# Designing a nanobody against a DUF4254 protein

The target is a DUF4254 domain-containing protein from Rhodoferax sp.: MQATADDISAFEAAKDCLAYWIDIHNGMIADECGAPMPDIDLLASLRSERSKLARLRAALHISDSAEIARVLGEYGEMLSVWRDQHHPLAA

The starting nanobody, numbered sequentially along its chain: QVQLQESGGGLVQAGGSLRLSCAAAGRSVSDLDMGWFRQAPGKEREFVGTMRGDTGSTYYADSVKGRFIISRDNAKNTVYLQMNSLKPEDTAVYYCAAGLGVFRSLALALYWGQGTQVTVSS

Co-folded model of the target and the binder:
């Protein structure tokens, strides 16, 4: 039963990490859409990456502990790096 | 942590060719989007090209399209930039970058190498 509680915690953390990355992409898309001359190719790339993140998050299963660990490790590390390169978390 | 190290820069005559390498450590080059950027003196760092980790598909800035080719060797965990038909305007420090959707935006280029100088003489 201890492993089950830890499994739920890791699952939620992985989903939250992917949601945070989706929100970063949402912000970048909004900024570019508001620019005087939006870069169409950049928007397409950002939307494509956001869609991949959304599909990954939606496909994540609590029973797939290896995939949960991979997502949390890789996307969590990238989020930490991103935050170190940018100002503290925006609301 | 991902570490990137560029090499292969140098002095070359206009019209010549040069091959840059970016050795990666910490993660496989197929797990991240990999890109090349460059910065000439007094100018902002600009996008050169990117390779998607999952598909190997490439995209290039218009100024280098047709002249530069990105490739990789997964066994050596290394990404390459083959630069052909070099022009003096290509003179810059070249940087390897990795991240999520490494494209024209520097914000998604999370890991950077130290850079390698390329000088194209006329």

All structures and binding effects here are computed, not measured.

## R104→K

Binder R104, in CDR3, has no assignable contacts because the starting design docks ambiguously. The R104→K variant is predicted to be a stronger binder and becomes the parent sequence. K104 forms a salt bridge with target D39, though why lysine outperforms the equally positive arginine is unclear.

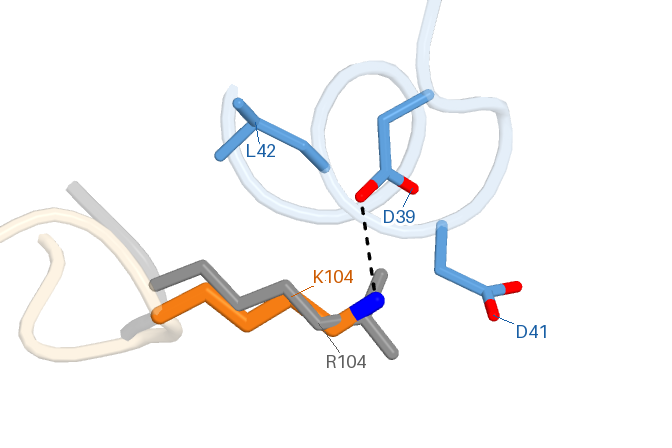
R104→K near target D39, D41 and L42, with the old side chain gray, the new one orange and target residues blue. Each close-up shows one of several predicted models, with close polar atoms joined by dashes; only those that persist from model to model count as bonds in the text.

## A109→I

Binder A109, in CDR3, grazes target Q85. Predicted affinity after A109→I falls below the parent's. The docking becomes uncertain, and so slight a contact hardly explains why.

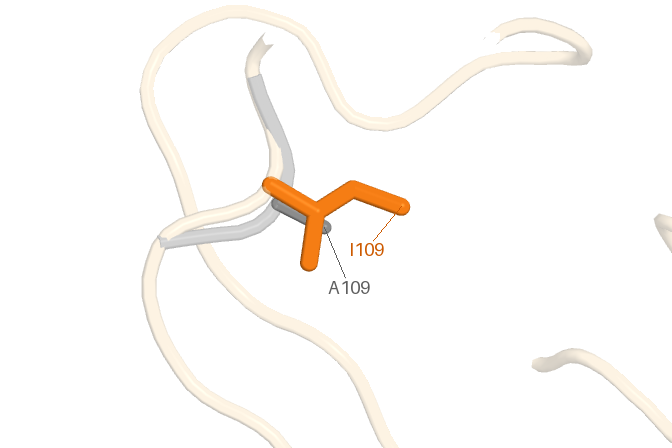
A109→I, with no target residue near enough to draw.

## R27→F

In CDR1, binder R27 lies against target E74 and forms a salt bridge with it. R27→F is likely very detrimental to binding. No reliable pose remains, plausibly because phenylalanine cannot pair with a carboxylate.

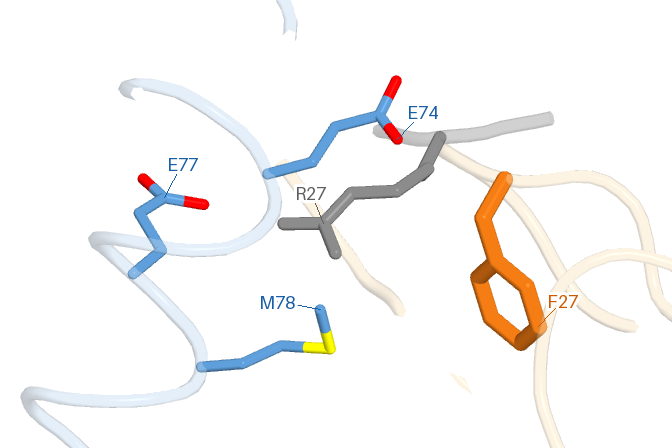
R27→F near target E74, E77 and M78.

## R52→P/Y111→H

Binder R52, in CDR2, hydrogen-bonds to target S48 and pairs with E49, while CDR3's Y111 rests on target M78 and V81. This mutant is predicted to bind far more weakly, with no settled pose. Losing either the charge or tyrosine's broad ring could be responsible.

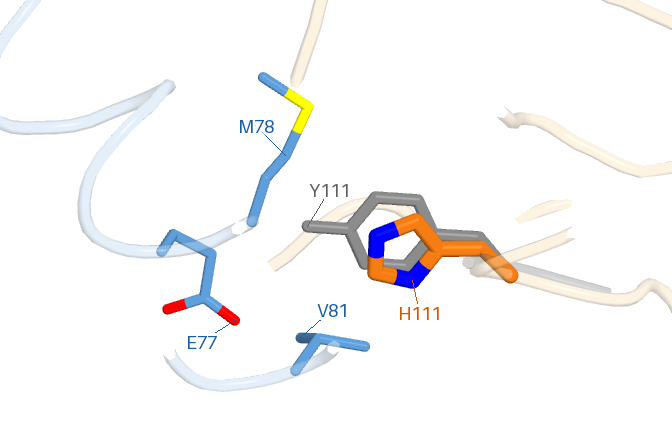
Y111→H overlaid on the earlier pose, near target E77, M78 and V81.

## G101→Q/Y111→D

Binder G101, in CDR3, brushes target E49, and Y111 covers target M78 and V81. Computed affinity drops far below the parent's, and the docking is unresolved. Aspartate seems ill suited to a greasy patch beside target E77, but glutamine may share the blame.

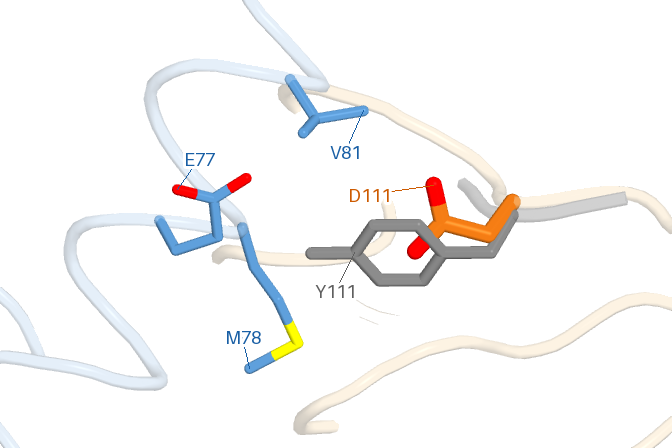
Y111→D overlaid on the earlier pose, near target E77, M78 and V81.

## F103→Y

Binder F103, in CDR3, makes no consistent contact with the target. Adding a hydroxyl through F103→Y is likely detrimental to binding. The model cannot place this mutant confidently, and the contacts offer no explanation.

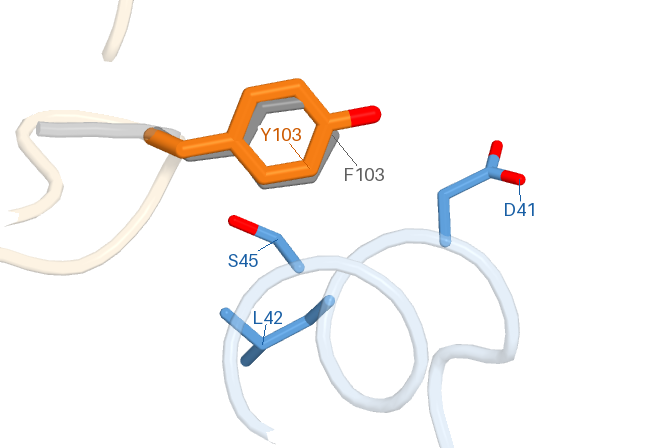
F103→Y near target D41, L42 and S45.

## D33→S/R52→T/L108→N

Binder D33, in CDR1, sits near the like-charged target E49. R52 bonds with target S48 and E49, and CDR3's L108 leans on target H25 and M28. The triple mutant is a weaker predicted binder, without a dependable pose. Lost contacts may outweigh any relief from repulsion.

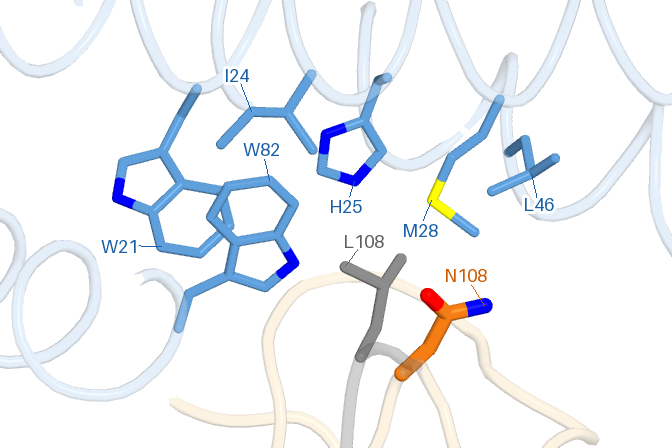
L108→N overlaid on the earlier pose, near target W21, I24, H25, M28, L46 and W82.

## D31→S

Binder D31, in CDR1, holds a negative charge close to target E74. Modelled affinity after D31→S rises above the parent's, so the swap is kept. Serine makes no lasting contact, while binder K104 now also rests against target D39. Removing repulsion probably accounts for the gain.

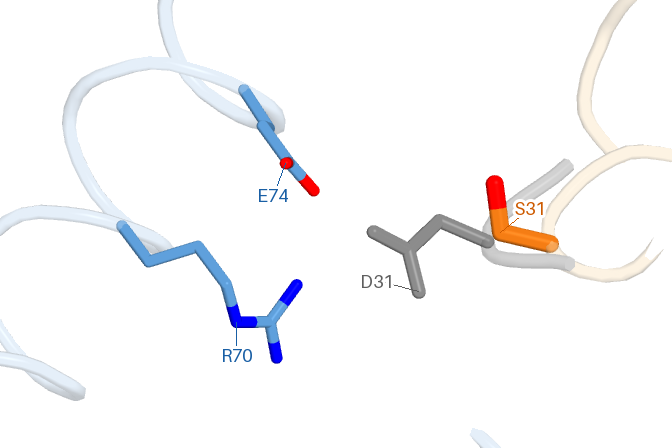
D31→S near target R70 and E74.

## L32→Y/Y59→P/L108→N

Binder L32, in CDR1, skims target M78. CDR2's Y59 lies on target D41, and L108 on target H25 and M28. Together, these swaps are likely very harmful to binding, and no clear pose emerges. Proline may distort CDR2, though none of the swaps is tested alone.

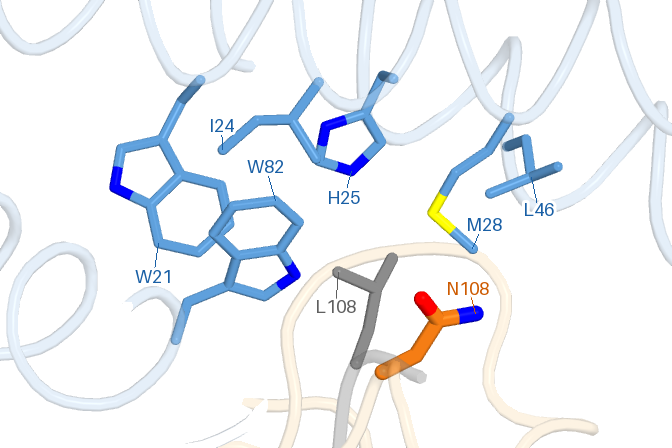
L108→N overlaid on the earlier pose, near target W21, I24, H25, M28, L46 and W82.

## K104→T/L110→S

Binder K104 pairs with target D39. L110, in CDR3, nestles against target W21, M78 and W82, its backbone hydrogen-bonded to Q85. The variant is predicted to be a much weaker binder and docks unreliably. Small polar residues presumably replace neither the charge nor the hydrophobic bulk.

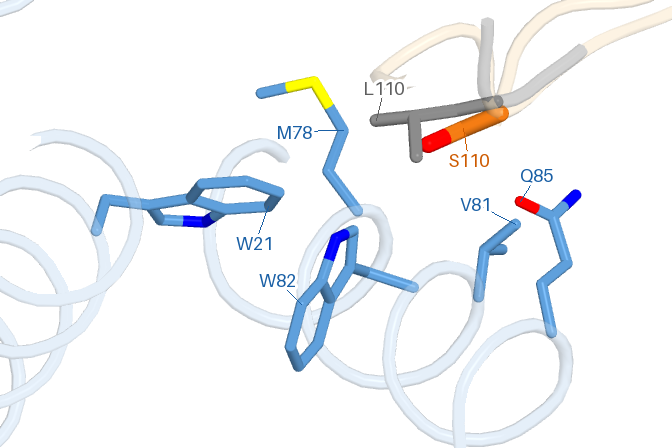
L110→S overlaid on the earlier pose, near target W21, M78, V81, W82 and Q85.

## R27→H/Y111→V

Binder R27 pairs with target E74 and touches M78. Y111 hydrogen-bonds to target E77 and covers M78 and V81. Expected affinity stands far below the parent's, with the pose uncertain. Mostly neutral histidine is probably a poor partner for glutamate, and valine lacks tyrosine's reach and hydroxyl.

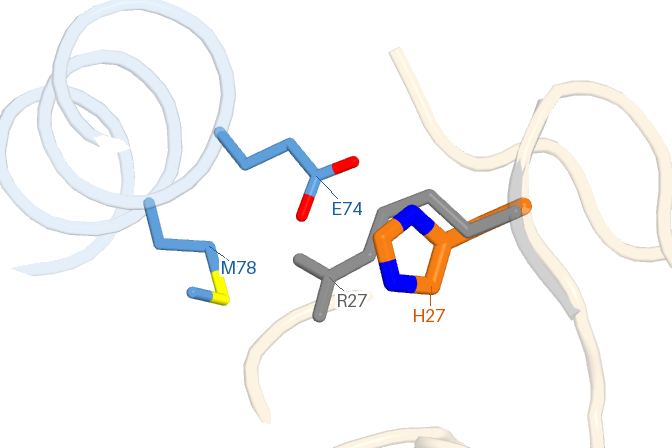
R27→H overlaid on the earlier pose, near target E74 and M78.

## G101→T/L110→I

Binder G101 only grazes target E49, while L110 contacts target W21, M78, W82 and Q85. The pair is likely beneficial for binding and is carried forward.

T101 hydrogen-bonds to target H25 and fits against S45 and L46. I110 trades target W82 for V81, keeping the rest. Binder L100 also reaches target H25, and binder D33 no longer crowds target E49. Threonine may fill space that glycine left empty, though the credit cannot be divided.

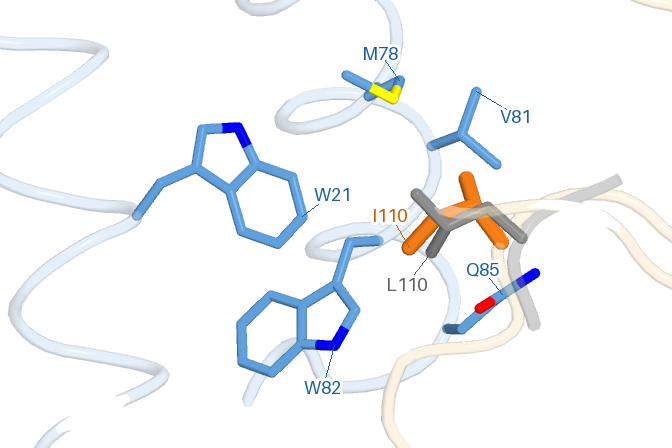
L110→I near target W21, M78, V81, W82 and Q85.

## A109→I in a new background

Binder A109 still brushes target Q85. The A109→I variant is predicted to bind more weakly than this parent. Isoleucine merely brushes Q85 too, while binder S105 gains contact with target L42 and K104 loses its packing on target D39. The extra bulk may shift the loop unhelpfully.

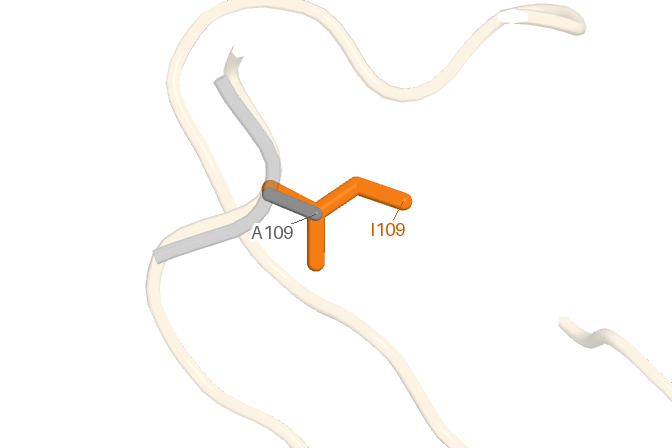
A109→I, with no target residue close enough to show.

## L32→F/L108→G

Binder L32 lightly touches target M78, and L108 sits on target H25 and M28. Computed affinity exceeds the parent's, and both swaps stay. F32 still only skims M78, G108 just reaches M28, and binder Y111 gains packing on target V81. These contacts explain little, although glycine might let CDR3 settle differently.

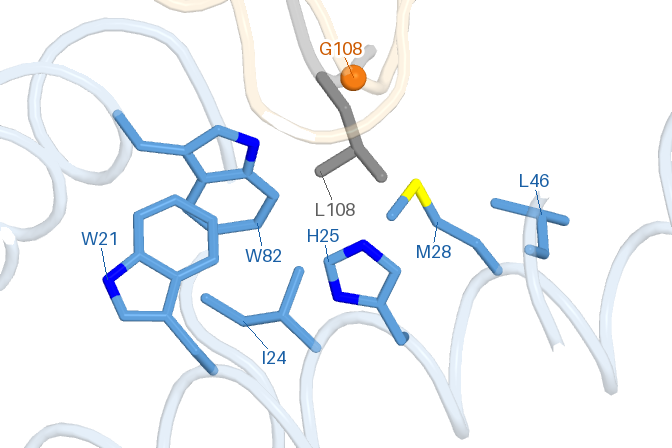
L108→G near target W21, I24, H25, M28, L46 and W82.

## F103→L/K104→R/A107→E

Binder F103 now rests on target D41, L42 and S45, and K104 pairs with target D39. CDR3's A107 touches target M28, its backbone bonding to W82 and H86. The combination is likely very detrimental to binding.

L103 has no stable contact, R104 keeps the salt bridge, and E107 brings negative charge near the target's D31. Despite some new packing, binder T101 loses its hydrogen bond to target H25, and binder D54 its salt bridge to target K52. Repulsion and lost contacts may both contribute.

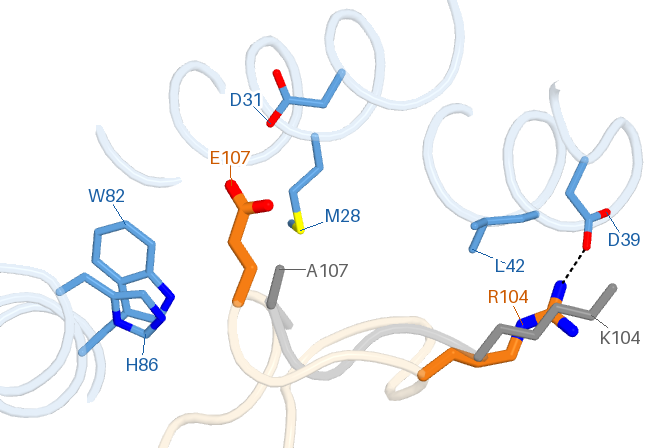
A107→E and K104→R near target M28, D31, D39, L42, W82 and H86.

## Y59→R/F103→V/A109→I

Binder Y59 grazes target D41, F103 lies on target D41, L42 and S45, and A109 skims target W82, Q85 and H86. This mutant is a stronger predicted binder and becomes the parent sequence.

R59 forms a salt bridge with target D39 and touches L42. V103 tucks against target M28, L42 and L46. I109's backbone hydrogen-bonds to target Q85, while binder A107 loses its bond to target H86. Since A109→I alone fared worse in earlier parents, its companions may supply the gain or change how it fits.

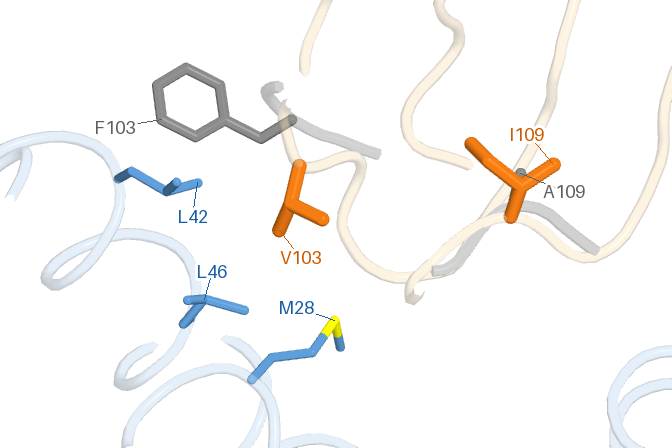
F103→V and A109→I, with the old binder overlaid on the new pose, near target M28, L42 and L46.

## L100→N

Binder L100, in CDR3, spans target W21, H25, E49 and M78. Predicted affinity after L100→N stands far below the parent's. Asparagine retains only M78, suggesting that this hollow needs a larger, nonpolar side chain.

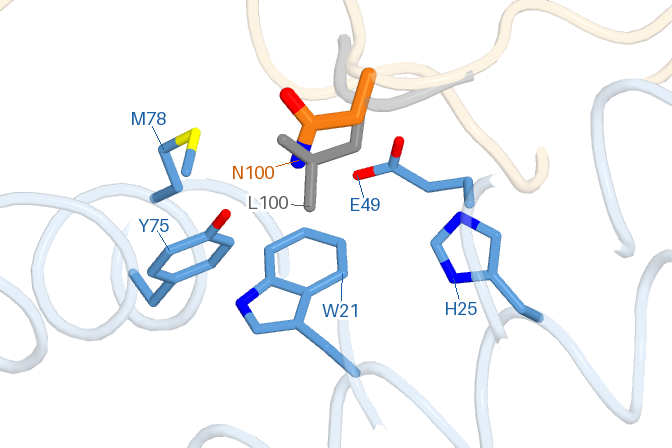
L100→N near target W21, H25, E49, Y75 and M78.

## What this target wants

The best design is the Y59→R/F103→V/A109→I mutant with all earlier retained swaps, predicted to bind far better than the start and in a confident pose: QVQLQESGGGLVQAGGSLRLSCAAAGRSVSSFDMGWFRQAPGKEREFVGTMRGDTGSTRYADSVKGRFIISRDNAKNTVYLQMNSLKPEDTAVYYCAAGLTVVKSLAGIIYWGQGTQVTVSS

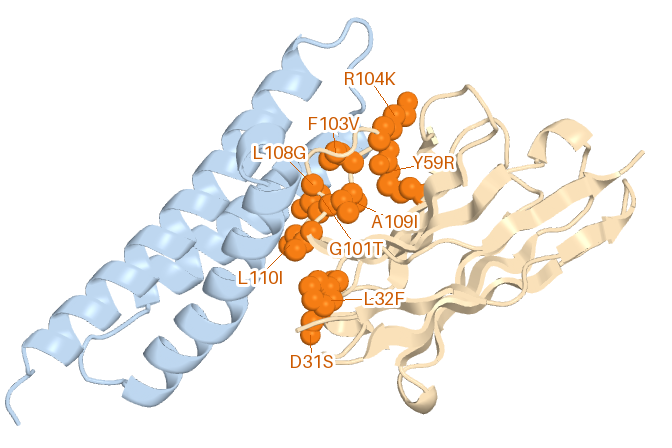
The final complex, with the target pale blue, the binder pale orange and side chains changed from the start as orange spheres.

The predictions favor a largely hydrophobic CDR3 laid against the target's helices. Binder L100 and I110 cover the patch around target W21 and M78, while V103 meets target M28, L42 and L46. Binder T101 suits target H25 with a small hydrogen-bonding side chain, and Y111 offers a ring for target M78 and V81 plus a hydroxyl for E77. The backbone of binder L106, A107, I109 and I110 bonds along target W82, Q85 and H86, with framework W112 also bonding to Q85.

Around this core, the models favor positive charge facing acidic residues: binder R27 at target E74, and R59 at target D39. They disfavor removing R27's charge, making position 100 polar and placing an acid at binder position 31. Less certainly, because these came with other swaps, they also argue against acids at binder positions 107 and 111 and a small polar residue at 110.